# Mutating a nanobody against a DUF2267 protein

A methionine sits on a helix of a bacterial DUF2267 domain-containing protein, with acidic residues a turn away on either side. This is the surface our nanobody faces. Every effect described here comes from comparing computed structures and their predicted interfaces, with nothing measured in a lab.

Target sequence: MSMTGLDVFDSTIQKTNTWLKEIREALHLDDHVGNSPHPEETARRYAYHVLRAVLHQLRDRLTVEEAAQFAAQLPLLVRGIFFEGWDPTDKPLRLRHEEDFLMPIQEELHQIGLTISPQQAARVVFEVLNRHISAGEIADVRAMLPKAIRHLWPEPSAQTA

Starting nanobody: QVQLQESGGGLVQAGGSLRLSCAASGSISSINGMGWYRQAPGKQRELLASINSDGKTAYADSVKDRFTISRDNAKNTVYLQINSLKPEDTAVYYCNSWRRIGTSQYEVYWGQGTQVTVSS

Numbering runs sequentially along each chain, without an antibody scheme. The methionine is target M103, and the nanobody's W98, Y106 and V108, all in the CDR3 loop, rest against it. Nanobody S104 hydrogen bonds to target Q57, and S50 in CDR2 to target H110. All mutations are in the nanobody, and each design is built on and compared with the reference, the best design so far.

1. Do Y to S at position 59, S to M at 104 and Y to R at 106 make the nanobody stick better? Result: No, predicted binding is worse. In CDR3, Y106 lies across target M103, P104 and E107, and methionine cannot reproduce S104's hydroxyl bond. Either loss could matter, as could the CDR2 mutation at 59, but the variant has no reliable pose to inspect.

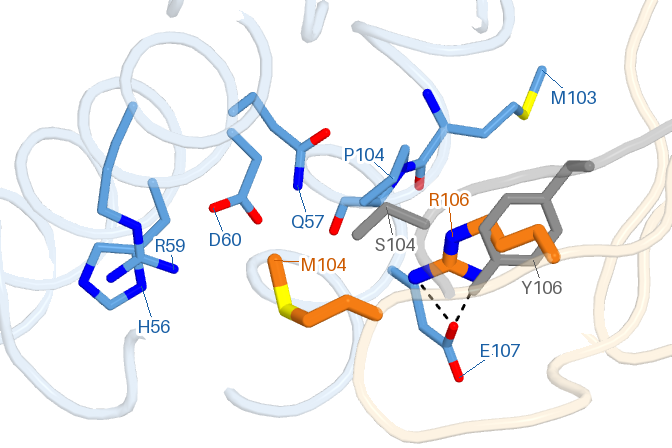
Y to R at 106 and S to M at 104 near target Q57, M103, P104 and E107, with old side chains gray, new ones orange and target residues blue. Dashes in these pictures mark polar contacts in a single prediction; the text goes by what most predictions agree on, which may be fewer bonds.

2. Is A to Y at position 58 a stronger binder, a weaker binder or no change? Result: Weaker, by prediction. This CDR2 alanine only grazes target T115. With tyrosine the complex becomes uncertain, so the contacts cannot say why the ring fares poorly in this background.

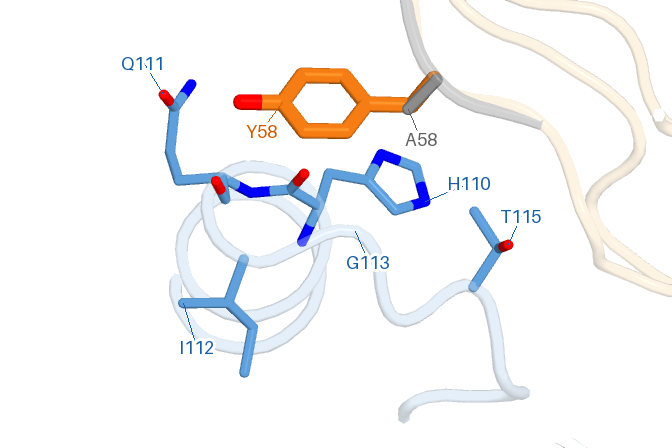
A to Y at 58, overlaid on the reference pose near target H110 and T115.

3. Do S to P at position 53 and A to Y at 58 leave the target bound more firmly? Result: No, less firmly in the model. S53, also in CDR2, has no consistent target contact. Proline restricts the backbone, but it does not rescue the tyrosine, and the placement remains unclear.

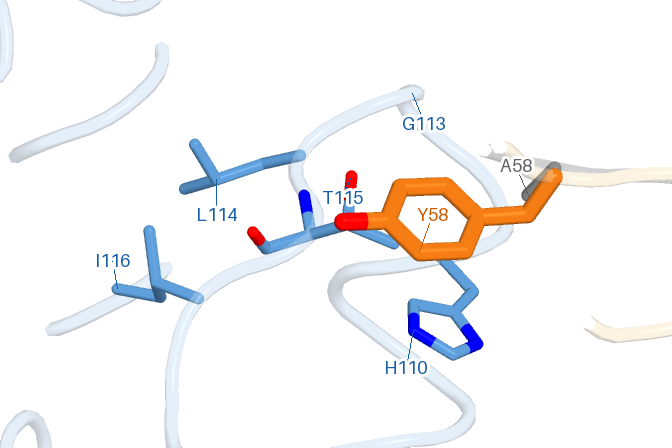
A to Y at 58, overlaid on the reference pose near target H110, L114 and T115.

4. Does V to F at position 108 damage binding? Result: It doesn't; predicted binding improves. The CDR3 valine touches target E99 and M103, and phenylalanine keeps both while reaching D100. The larger ring probably covers more of the methionine and the carbon portions of its acidic neighbors. This design becomes the reference.

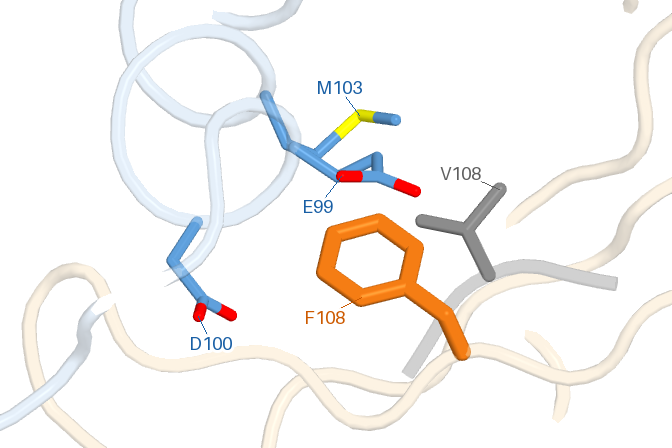
V to F at 108 beside target E99, D100 and M103.

5. Do K to R at position 56 and S to T at 104 help the nanobody hold on? Result: No, computed binding gets worse. In CDR2, arginine leans on target H110 as lysine does, with a hydrogen bond to its backbone. Position 104 trades contact with target P104, which serine makes in this reference, for a hydrogen bond to target D60. Meanwhile nanobody Y106 loses target M103, which may outweigh the new bond.

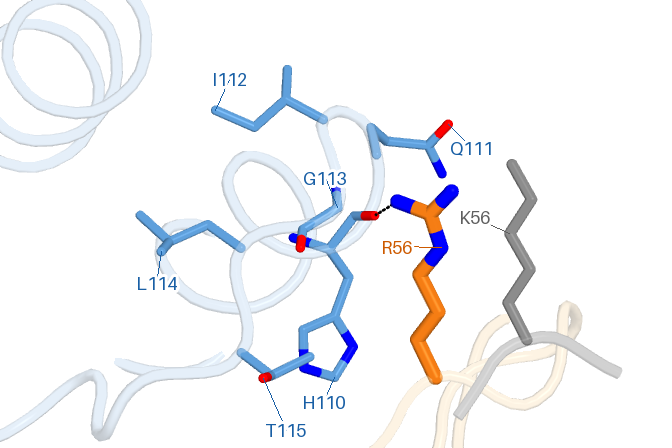
K to R at 56 near target H110 and Q111.

6. Where do A to P at position 58 and Y to L at 106 fall: stronger, weaker or unchanged? Result: A weaker binder is predicted. Proline adds target H110 to the T115 contact, and leucine keeps tyrosine's partners, but the pose shifts. Nanobody Y37 gains target M103 and S104 gains a backbone hydrogen bond with target Q57, while nanobody L47 and K56 lose target P118 and H110, respectively. Similar local contacts can conceal a different overall fit.

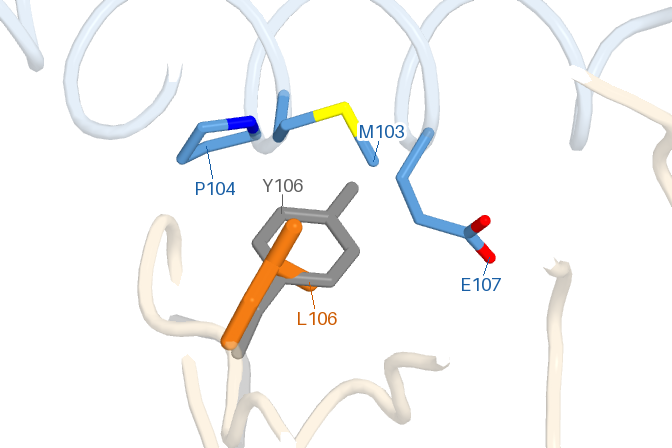
Y to L at 106 against target M103, P104 and E107, with the old binder overlaid on the new pose.

7. Is the grip firmer with S to L at position 50 and A to H at 58? Result: No, it is predicted to be far less firm. In the reference, S50 brushes target Q106 and H110, and A58 rests on target T115. Enlarging both could crowd CDR2, though the model cannot place the variant well enough to show it.

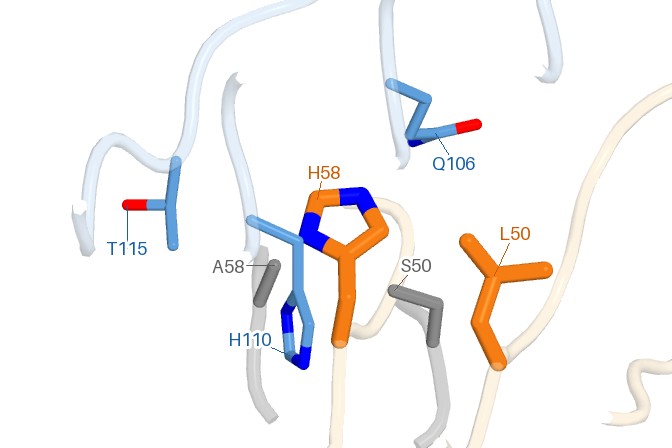
S to L at 50 and A to H at 58 near target Q106, H110 and T115.

8. Do N to S at position 52, A to Q at 58 and Y to N at 59 harm binding? Result: They do; modelled binding suffers. N52 in CDR2 hydrogen bonds to target E107 and touches H110, and the shorter serine might not reach. With several mutations and no dependable pose, none can be singled out.

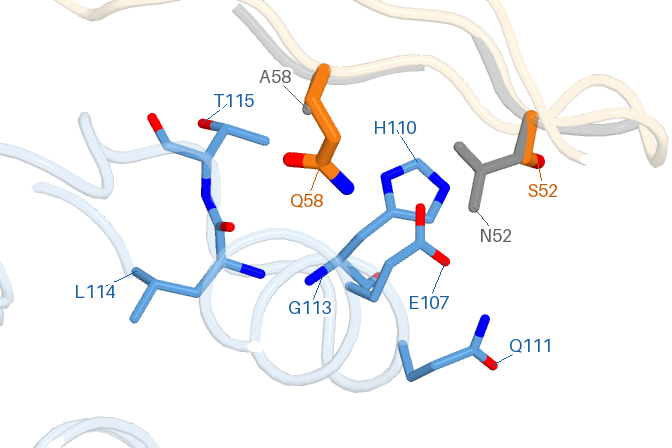
N to S at 52 and A to Q at 58, overlaid on the reference pose near target E107, H110 and T115.

9. Does binding improve with T to L at position 57, A to G at 58 and S to D at 104? Result: No, it is expected to worsen. In CDR2, position 57 loses its faint contact with target H110, and glycine only skims target T115. Aspartate keeps target P104 and hydrogen bonds to Q57, but sits close to target D60. Repulsion between those negative charges plausibly contributes.

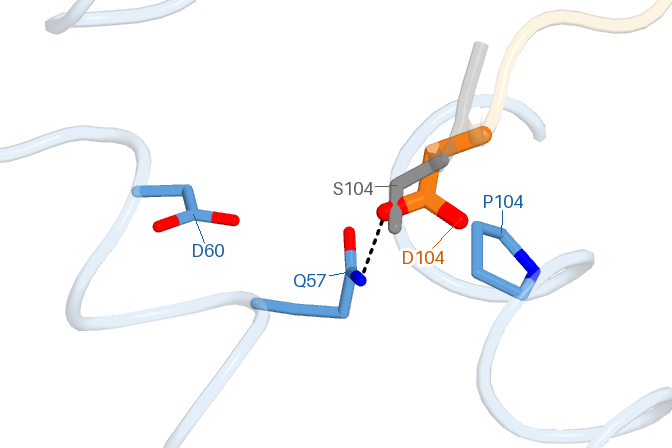
S to D at 104 beside target Q57, D60 and P104.

10. Is Y to F at position 59 stronger, weaker or the same? Result: Weaker, according to the prediction. Only a hydroxyl is removed, from a residue that scarcely meets target T115 and I116, yet no convincing complex emerges. The contacts do not explain this.

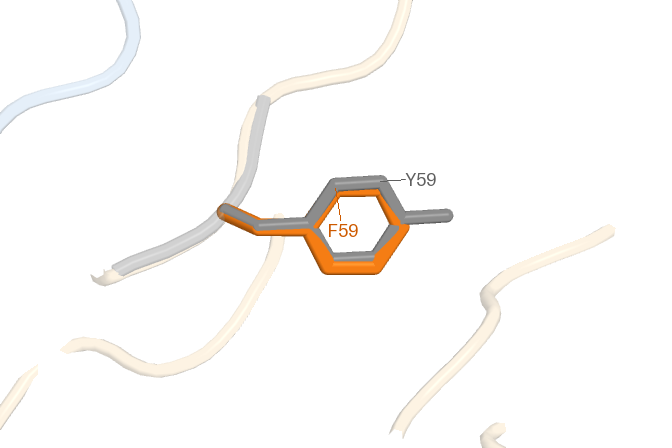
Y to F at 59, overlaid on the reference pose, with no target residue close enough to draw.

11. Do N to T at position 52, G to S at 102 and F to L at 108 tighten the hold? Result: No, the predicted hold loosens. G102 in CDR3 has no lasting target contact, whereas N52 bonds to target E107 and F108 covers target E99, D100 and M103. Losing that ring is a reasonable suspect given design 4, but it is not isolated and the pose is unresolved.

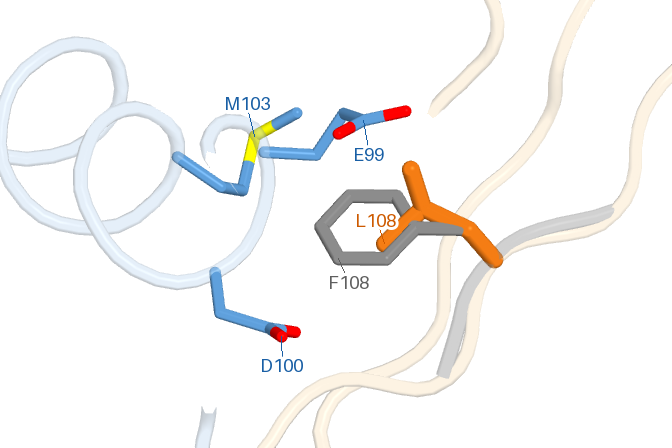
F to L at 108, overlaid on the reference pose near target E99, D100 and M103.

12. Does N to R at position 52 hurt binding? Result: It does; predicted binding suffers badly. Arginine might seem a natural partner for target E107, but no trustworthy pose results. It may be too long for the space asparagine occupies beside target H110.

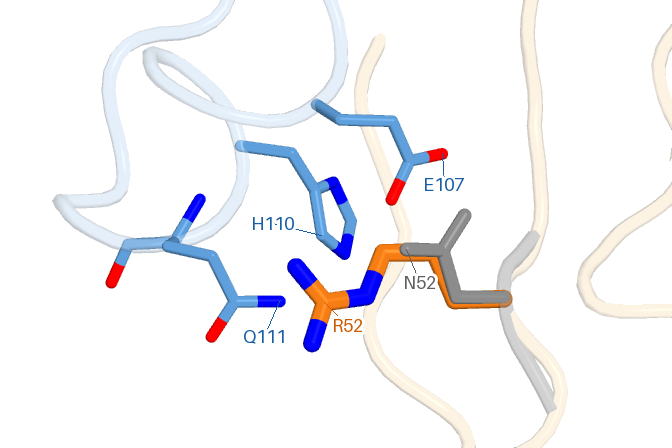
N to R at 52, overlaid on the reference pose near target E107, H110 and Q111.

13. Do K to N at position 56, Y to F at 59 and F to H at 108 make a stickier nanobody? Result: No, binding is worse in the model. Asparagine shortens a side chain resting on target H110, and histidine puts a more polar ring by target M103. The docking is uncertain, and the mutation at 59 is unfavorable alone, so the others cannot be judged.

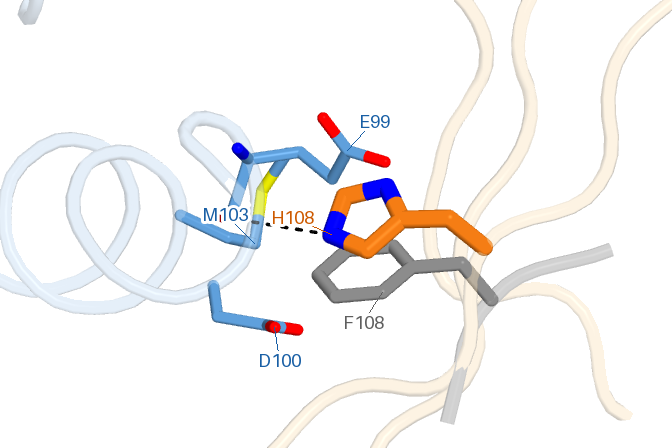
F to H at 108 near target E99, D100 and M103.

14. Which bin takes T to I at position 57 with Y to T at 106: stronger, weaker or no change? Result: Much weaker, as computed. T57 is peripheral, just brushing target H110 and T115, while Y106 spans target M103, P104 and E107. Threonine probably cannot cover that surface, though there is no settled pose to confirm it.

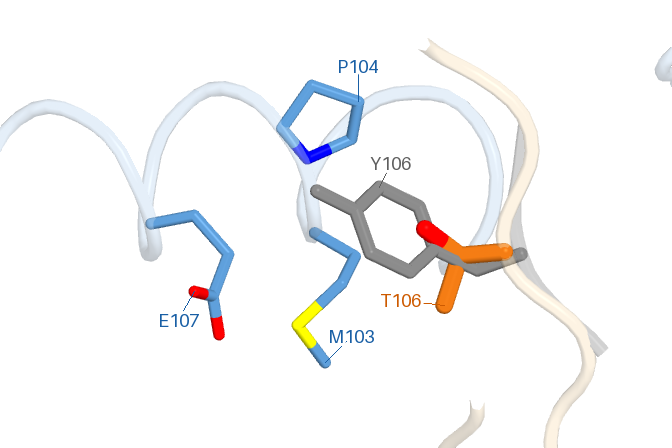
Y to T at 106, overlaid on the reference pose near target M103, P104 and E107.

15. Is the target held more firmly with N to L at position 52, K to Q at 56 and S to I at 104? Result: No, less firmly by prediction. Leucine cannot make N52's side-chain bond to target E107, glutamine alters a contact with target H110, and isoleucine adds bulk by target P104. The model finds no clear arrangement, leaving the cause open.

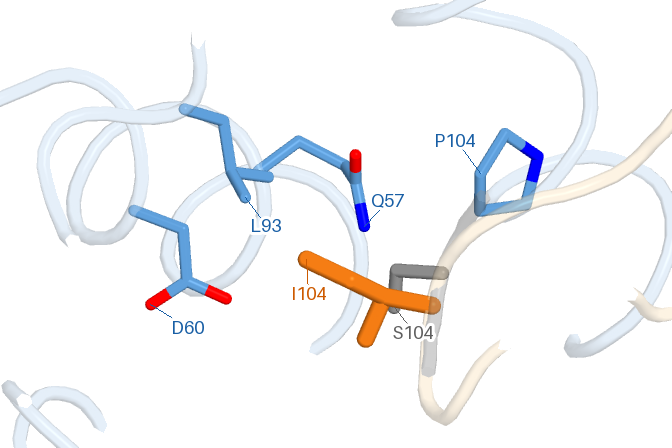
S to I at 104 near target Q57, D60 and P104.

16. Do W to Y at position 98 and Y to F at 106 weaken binding? Result: They don't; predicted binding improves greatly. Y98 keeps tryptophan's contact with target M103 and its hydrogen bond to target E107, and now also lies against that glutamate. F106 keeps its predecessor's partners. Elsewhere, nanobody Y37 gains target E99 and A58 gains target Q106, while N52 loses its snug contact with target H110. The trimmer rings may seat better on the helix, but they share the credit. This is the new reference.

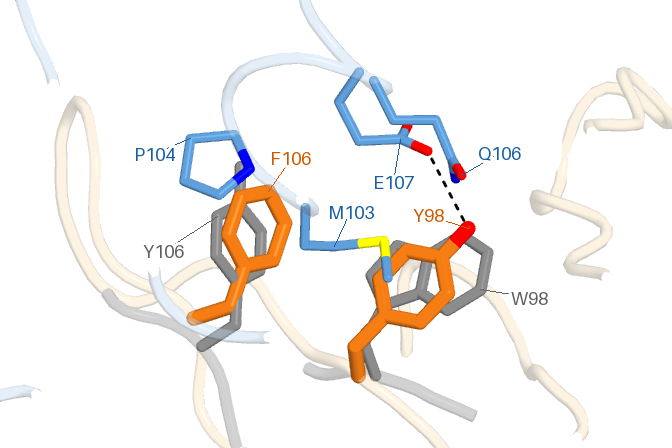
W to Y at 98 and Y to F at 106 against target M103, P104, Q106 and E107.

17. Do N to T at position 52, A to Y at 58 and E to Q at 107 make the nanobody stick better? Result: Yes, predicted binding improves. T52 rests on target H110, which N52 only grazes in this reference. Where alanine meets just target Q106, Y58 also reaches H110, T115 and P118 and hydrogen bonds to the backbone of target L114. Nanobody position 107, in CDR3, makes no steady contact before or after. Nanobody L47 gains a backbone hydrogen bond with target E98, and D54 bonds to target H110, while Y98 gives up target E107 and Q44 loses target H151. Both T52 and Y58 appear in earlier losing designs, so their value seems to depend on the surrounding sequence. All three mutations are kept.

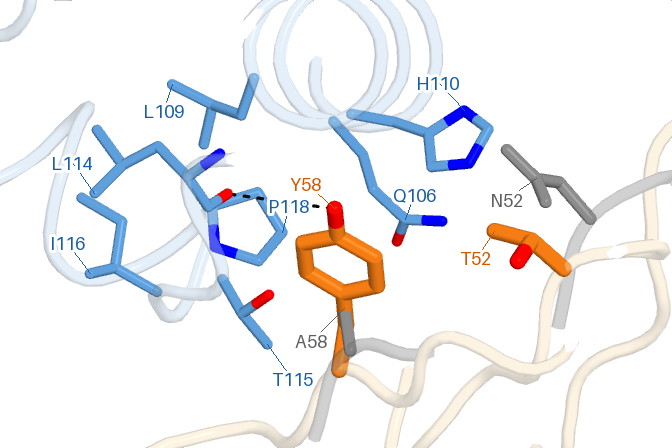
N to T at 52 and A to Y at 58 near target Q106, H110, L114, T115 and P118.

Design 17 is the best overall, with a confidently modelled interface and predicted binding far better than the start. It carries T52, Y58, Y98, F106, Q107 and F108.

Final nanobody: QVQLQESGGGLVQAGGSLRLSCAASGSISSINGMGWYRQAPGKQRELLASITSDGKTYYADSVKDRFTISRDNAKNTVYLQINSLKPEDTAVYYCNSYRRIGTSQFQFYWGQGTQVTVSS

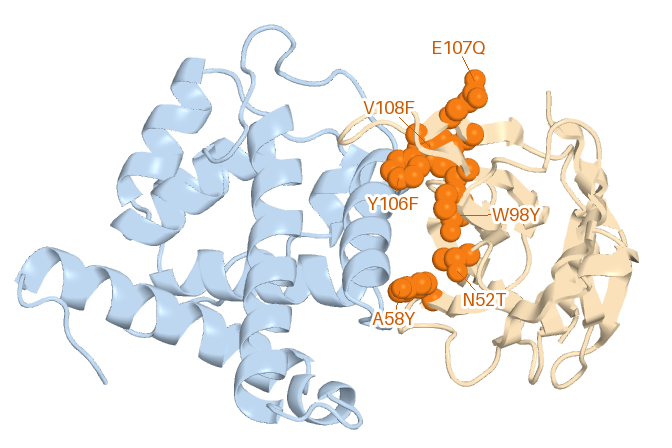
The final complex, with the target pale blue, the nanobody pale orange and side chains that differ from the start as orange spheres.

So what does this target want? The predictions favor aromatic rings around target M103: phenylalanine at nanobody positions 106 and 108, and tyrosine at 98, which ends up hydrogen bonding to target Q106. With those in place, they favor compact T52 and polar D54 beside target H110, with K56 retained and Y58 reaching across to the loop at target L114 and T115.

Small serines at nanobody positions 50 and 104 supply hydrogen bonds to target Q106 and Q57, respectively. The nanobody framework contributes too, with salt bridges from R45 to target E99 and from D61 to target R123.

The predictions argue against arginine at 52 and against replacing Y59 with phenylalanine. Less directly, since these mutations come in combinations, they discourage non-aromatic residues at 106, leucine or histidine at 108, bulk at 50, and a negative charge at 104 beside target D60.